# Reading mutations at a nanobody interface

The starting design was a nanobody (VHH) modelled against 2-phospho-L-lactate guanylyltransferase. All structures and binding outcomes described here were computed, and none was measured in an experiment.

Target sequence, possibly a single domain of the enzyme: MQATAYTYDSETRSGSVLLDDGTPVPFEAPAFDAGGLRLLRPGQRVRIEVDGDGASRRITLVTLQTF

Starting nanobody: EVQLVESGGGLVKPGGSLRLSCAASGRTSDIPHMAWFRQAPGKEREFVSAILIFGSTKYADSVKGRFTISRDNAKNSLYLQMNSLRAEDTAVYYCAAQTEFGNVLREENYDYWGQGTLVTVSS

Folding the sequences together gives this model.
């Protein structure tokens, strides 16, 4: 699914994205590292993979948007 | 704190147009998402449209293609251009803003609200 990068901390390699409905979802270093990106900028469009749903939703991948 | 003041409501015939404005004042640089909601007589308040922090927009299905939300950061203003108005669009329209991110379709995620502006669509 697609999302928009909101925060990114280069020291922890973690941050958050906004879903298309505006909902914030955090991600941790393993998800970011799996995606092969060097950094994220606020407003950058990304592709995410998630595990679980609703409040249990966990981001497992943050990477380049692919069409 | 943020204050929101709506304007531009009025009486219009079916098929007509109106442009609503919402002037924001106070601590406006920290407002991530803004929206329009409406409440028709005897009904619950419903989502109309939102504009997100990075400029993407959302619309209720009932207004898609007829309404356009926009934001002018230089004037700290939110707009709703309403075209092809119908009787069912008759409502009090509210401007709303979030202080913390949340689903923009849910009114409980909005902390600041204007007093509302009445739009009446009638022959």
């Amino acid at each position: 699914m697609q999302a928009t990068a909101y925060t990114y901390d280069s020291e922890t390699r973690s941050g958050s994205v906004l879903l298309d409905d505006g909902t914030p979802v955090p991600f941790e270093a393993p998800a970011f590292d799996a995606g092969g990106l060097r950094l994220l900028r606020p407003g950058q469009r990304v592709r995410i993979e998630v595990d679980g749903d609703g409040a249990s939703r966990r981001i497992t991948l943050v990477t380049l948007q692919t069409f | 704190e943020v204050q929101l003041v709506e304007s531009g409501g009025g009486l219009v015939k079916p098929g007509g147009s109106l442009r609503l404005s919402c002037a924001a004042s106070g601590r406006t640089s920290d407002i991530p998402h803004m929206a329009w909601f409406r409440q028709a007589p005897g009904k619950e308040r419903e989502f109309v449209s939102a504009i997100l922090i990075f400029g993407s927009t959302k619309y209720a299905d009932s207004v898609k293609g007829r309404f356009t939300i926009s934001r002018d950061n230089a004037k700290n203003s939110l707009y709703l251009q309403m075209n092809s108005l119908r009787a069912e669009d008759t409502a009090v329209y509210y401007c709303a803003a979030q202080t913390e991110f949340g689903n923009v379709l849910r009114e409980e995620n909005y902390d600041y609200w204007g007093q509302g502006t009445l739009v009446t669509v009638s022959s």

Residues are numbered sequentially along each chain, without an antibody numbering scheme.

The nanobody sat across a patch of target strands and the short loop containing Asp20 and Asp21. From CDR1, His33 hydrogen-bonded to the backbone of target Gly22. From CDR2, Phe54 lay against target Thr4, Tyr6, Leu18, Pro42 and Gly43. In CDR3, Phe101 rested on target Tyr6, Leu18 and Pro24, while Asn103 and Val104 both hydrogen-bonded to target Asp21.

Each variant was compared with the reference, meaning the best design so far, which was initially the starting design.

## 1. G102S

Against the target, the G102S form was predicted to perform on a par with the reference, and it was not adopted. Gly102 in CDR3 only grazed the target from Asp21 to Pro24, and serine did the same. There seemed to be room for a small side chain, but the hydroxyl gained no steady partner.

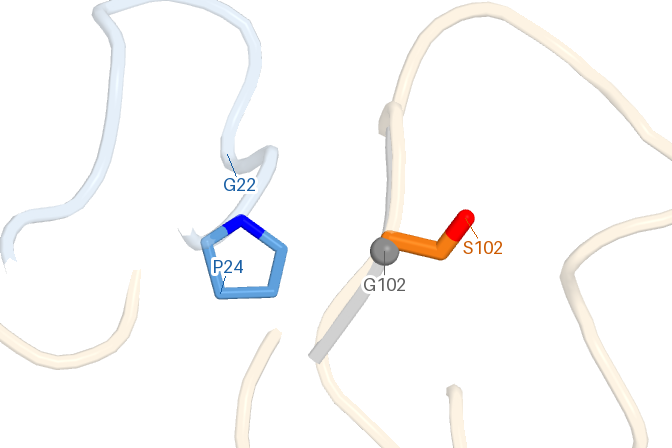
G102S beside target Gly22 and Pro24, with the old residue in gray, the new one in orange and target residues in blue. Each close-up shows one of several predicted models, with close polar atoms joined by dashes; the description keeps to bonds found in a majority of the models.

## 2. L52H

Swapping in L52H gave a much weaker predicted binder. Leu52 in CDR2 had lightly brushed the target from Leu19 to Gly22, whereas the histidine variant could not be placed reliably. Such light contacts do not explain so large a loss, though a rigid, polar ring may have fitted poorly in leucine's space.

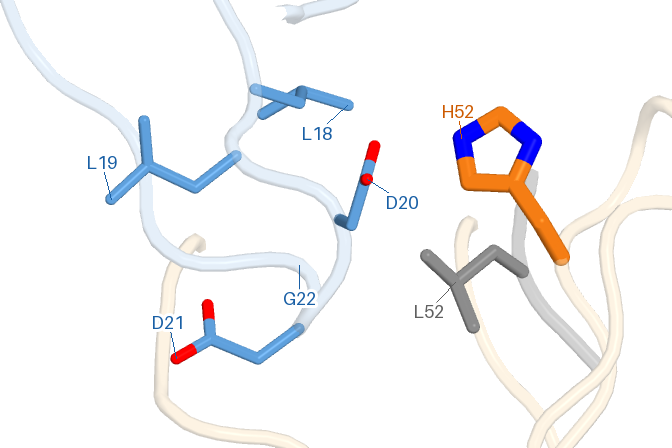
L52H laid onto the reference pose, with target residues Leu18 through Gly22.

## 3. N103Q

The N103Q variant engaged the target less strongly than the reference in the prediction. Asn103 in CDR3 had rested against target Asp21 and hydrogen-bonded to it; with glutamine, the binding position became uncertain. Glutamine keeps the amide but adds a methylene, which may have carried the hydrogen-bond donor past its partner.

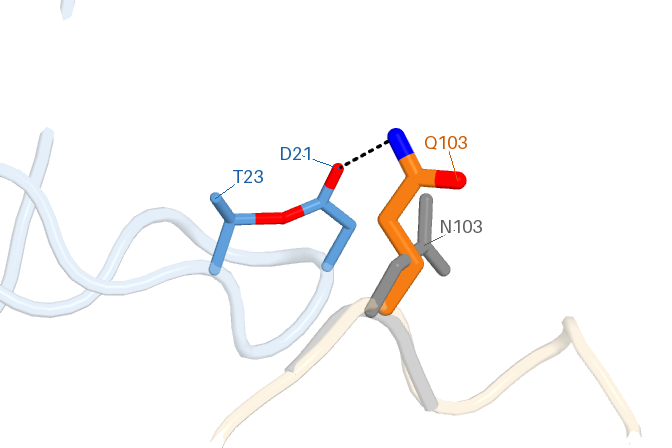
N103Q with target Asp21 and Thr23.

## 4. V104H

With V104H, predicted affinity fell sharply. Val104 in CDR3 had nestled against target Asp21, their backbones joined by a hydrogen bond, and no dependable complex emerged with histidine. Even a backbone bond depends on the side chain fitting nearby, and the larger ring may have prevented that close approach.

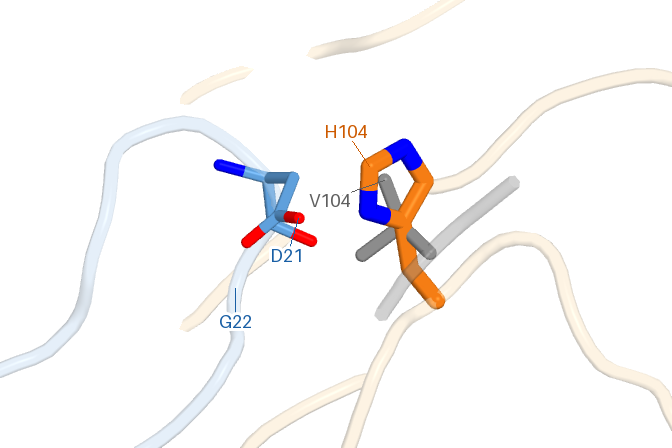
V104H with target Asp21 and Gly22.

## 5. F54T

Grafting F54T onto the reference loosened its modelled grip. The ring of Phe54 in CDR2 had spanned target Thr4, Tyr6, Leu18, Pro42 and Gly43, while the threonine variant found no convincing placement. A short, partly polar side chain probably could not cover this broad, largely nonpolar patch.

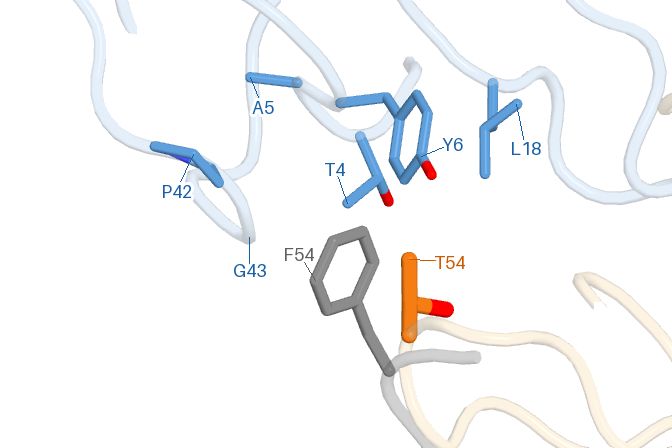
F54T with target Thr4, Ala5, Tyr6, Leu18, Pro42 and Gly43.

## 6. G102P

The G102P form was predicted to perform far worse than the reference. Glycine had skimmed target Asp21 through Pro24, but proline left the binding mode unresolved. Since serine was tolerated, having a side chain was not itself the problem. Proline restricts the backbone and removes its amide hydrogen, either of which could have distorted CDR3.

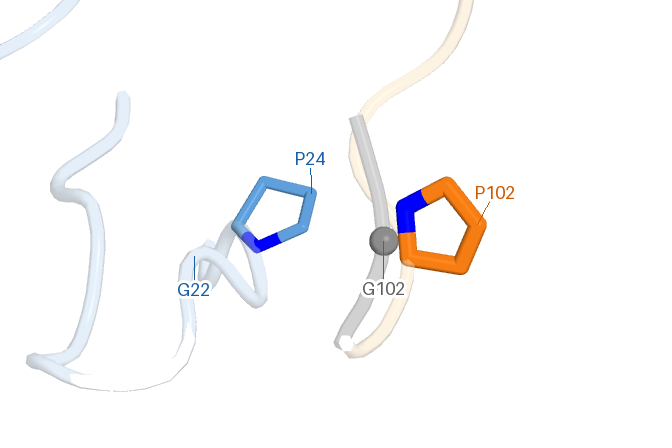
G102P with target Gly22 and Pro24.

## 7. L52D

With L52D swapped in, the nanobody ended up a weaker predicted binder. Leu52 had sat close to target Asp20 and Asp21, and the variant gave no trustworthy contacts to compare. Bringing another carboxylate toward that acidic loop plausibly added repulsion while removing nonpolar surface.

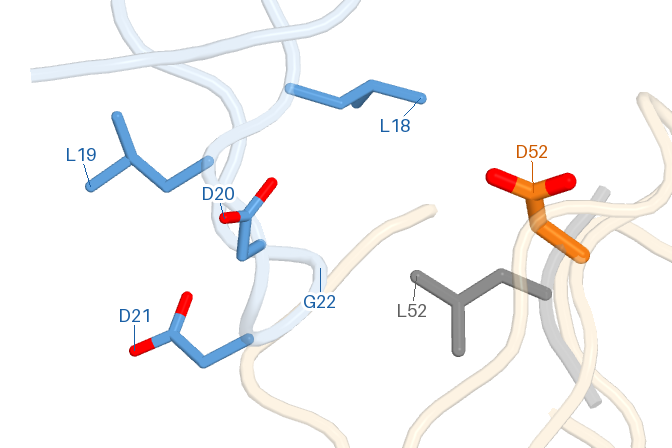
L52D with target residues Leu18 through Gly22.

## 8. F54I

The F54I variant was computed to engage the target far less strongly than the reference. Phenylalanine's packing around target Tyr6, Leu18 and Pro42 gave way to an ill-defined complex. Isoleucine is hydrophobic too, so this result and F54T together suggested that the patch needed the reach and flat face of a ring.

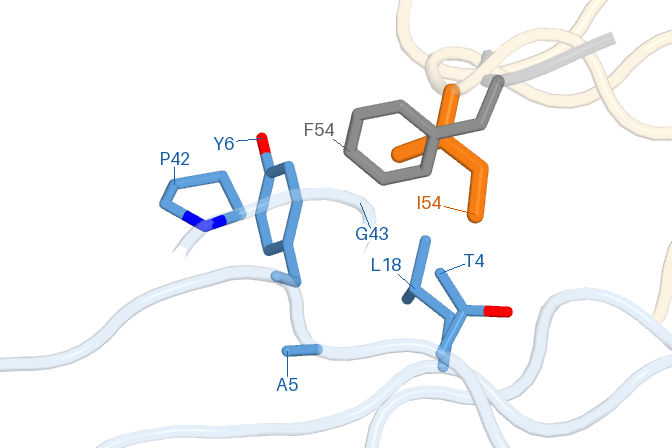
F54I with target Thr4, Ala5, Tyr6, Leu18, Pro42 and Gly43.

## 9. L52Y

With L52Y, expected affinity dropped steeply. Leucine had fitted beside target Leu19 through Gly22, but the tyrosine variant had no clear seat on the target. As with histidine, a ring bearing a polar group may have been the wrong shape and chemistry for this space.

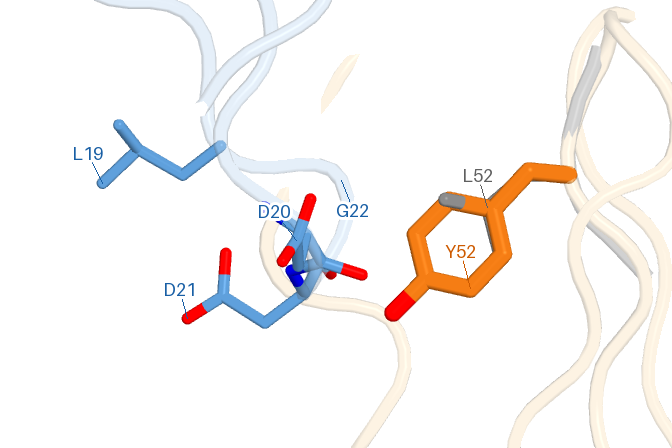
L52Y laid onto the reference pose, with target residues Leu19 through Gly22.

## 10. G102Y

Introducing G102Y weakened the nanobody's predicted hold. Glycine's glancing contacts near target Gly22 and Pro24 had no reliable counterpart in the variant. Taken with serine and proline, tyrosine suggested that this CDR3 position suited a small residue that left the backbone flexible.

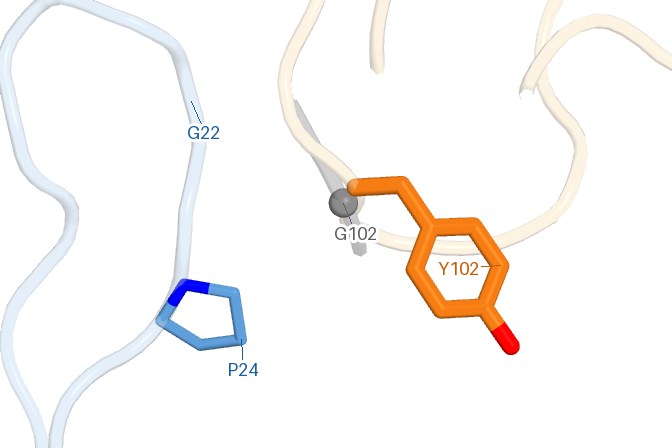
G102Y with target Gly22 and Pro24.

## 11. F101Y

The F101Y form performed worse than the reference in the prediction. Phe101 in CDR3 had leaned on target Tyr6, Leu18 and Pro24, and with tyrosine the arrangement of the complex was in doubt. The only addition was a hydroxyl, which may have crowded the site or been buried without a partner.

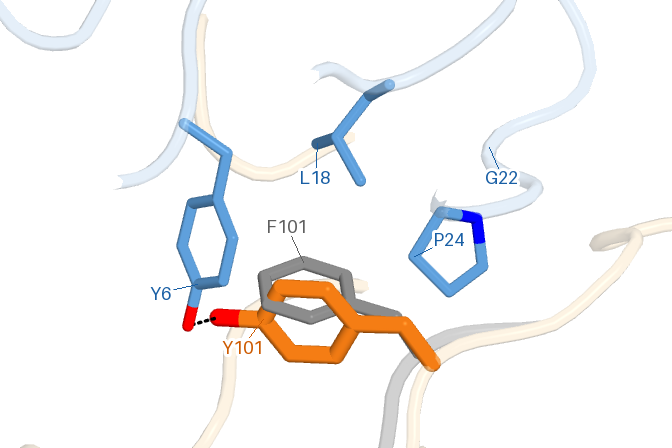
F101Y with target Tyr6, Leu18, Gly22 and Pro24.

## 12. P32K

Swapping in P32K produced a much stronger predicted binder, which replaced the starting design as the reference. Pro32 in CDR1 had made no consistent contact with the target, and lysine only brushed target Tyr6. That touch hardly accounts for the gain. Removing proline may have let CDR1 settle better around neighboring His33, but this variant could not separate the loss of proline from the arrival of lysine.

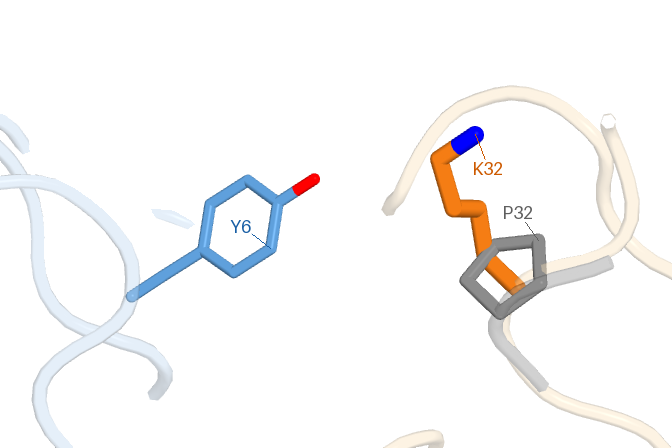
P32K with target Tyr6.

## 13. F101P

The F101P variant was predicted to engage the target more strongly than the reference, and it became the new reference, carrying P32K as well. Phe101 had contacted target Tyr6, Leu18 and Pro24, whereas proline kept only Tyr6, so added contact could not explain the improvement.

Proline may instead have stiffened CDR3 in a useful shape while remaining compact and nonpolar, unlike tyrosine. The same residue had been very costly at binder position 102, a reminder that a backbone restraint must suit its exact location.

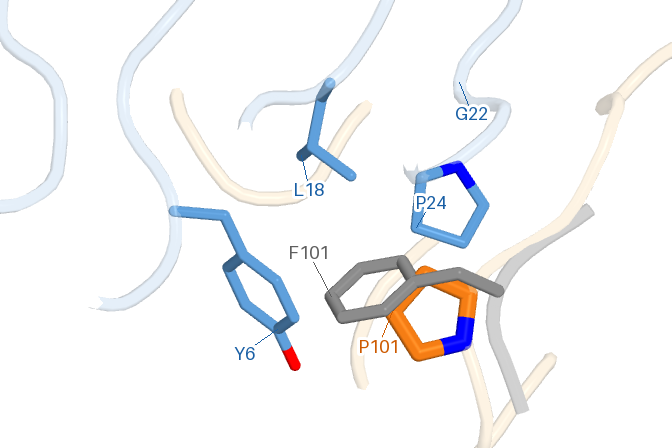
F101P with target Tyr6, Leu18, Gly22 and Pro24.

## 14. V104N

With V104N, computed affinity decreased greatly. Valine had provided both packing and a backbone hydrogen bond at target Asp21, and the asparagine variant could not be positioned with confidence. Asparagine is close to valine in size, so bulk alone seemed an unlikely cause. As with histidine, polarity or the loss of valine's branched shape may have mattered.

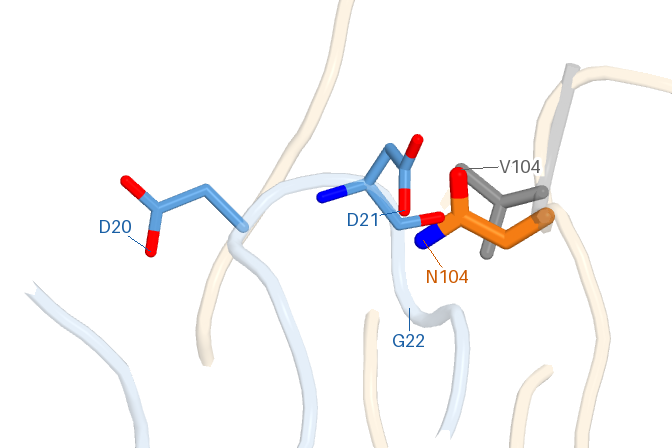
V104N laid onto the reference pose, with target Asp20, Asp21 and Gly22.

## 15. V104L

Grafting V104L onto the reference loosened its predicted grip. Leucine preserved valine's backbone hydrogen bond and packing with target Asp21, and also reached target Gly22. Elsewhere, however, binder Leu52 lost the packing it made on Gly22 in the current reference, and binder Asn103 no longer pressed against Asp21.

The longer side chain apparently gained its contact at its neighbors' expense. Staying nonpolar seemed to limit the damage compared with histidine or asparagine.

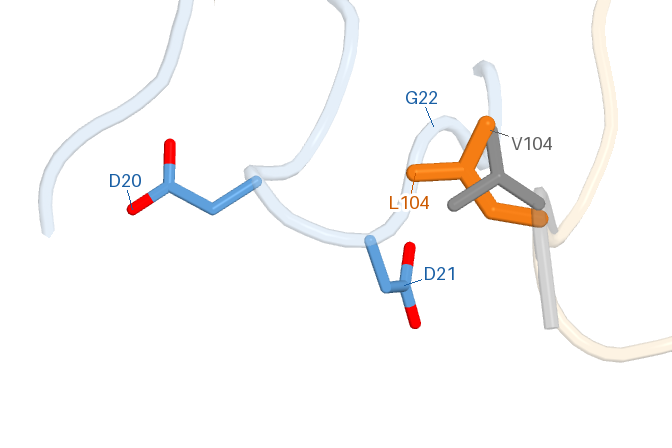
V104L with target Asp20, Asp21 and Gly22.

## 16. L52E

The L52E form was predicted to perform far worse than the reference. Leu52 had rested on target Gly22, and glutamate yielded no credible bound arrangement. Repulsion from target Asp20 and Asp21 may have contributed. Because histidine and tyrosine had also lost ground, the broader inference was that this position favored leucine's aliphatic character and shape.

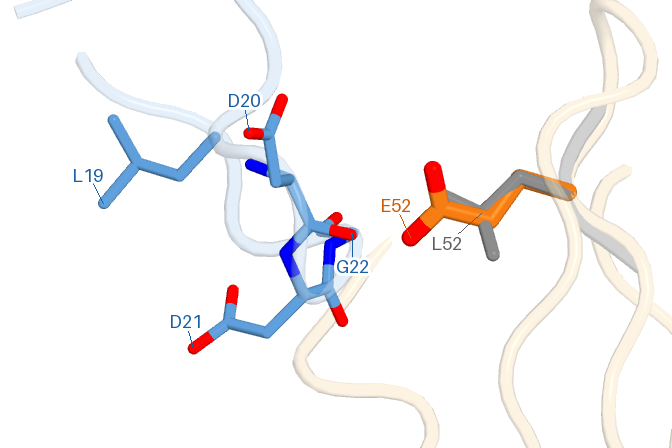
L52E laid onto the reference pose, with target residues Leu19 through Gly22.

## The resulting design

The best design overall carried P32K and F101P. It was predicted to bind far better than the starting design, with moderate confidence in the modelled interface.

Final nanobody: EVQLVESGGGLVKPGGSLRLSCAASGRTSDIKHMAWFRQAPGKEREFVSAILIFGSTKYADSVKGRFTISRDNAKNSLYLQMNSLRAEDTAVYYCAAQTEPGNVLREENYDYWGQGTLVTVSS

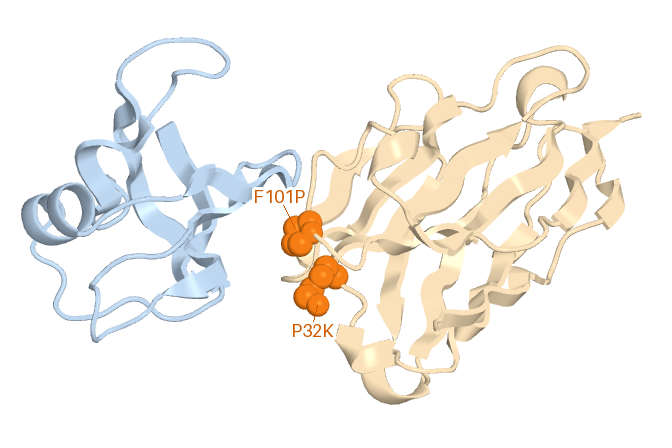
The whole final complex, with the target in pale blue, the nanobody in pale orange and the side chains introduced by P32K and F101P as orange spheres.

## What this target wants from a binder

The predictions favored a binder that held two neighboring features of the target. At target Asp21 and Gly22, hydrogen bonds came from binder His33, the short amide residue Asn103 and the backbone of compact, nonpolar Val104, with aliphatic Leu52 alongside. His33 was never varied, so its role rested on the modelled contacts alone. On the patch around target Tyr6, Leu18 and Pro42, the predictions favored the aromatic ring of binder Phe54.

Around these anchors, they preferred lysine to proline at binder position 32, proline against target Tyr6 at 101, and glycine or serine at 102. Neither gain came with much new contact, which suggested that loop shape mattered.

The changes to avoid, by these predictions, were acidic residues or polar rings at 52, smaller nonaromatic residues at 54, tyrosine at 101, proline or bulk at 102, a longer amide at 103, and larger or polar side chains at 104.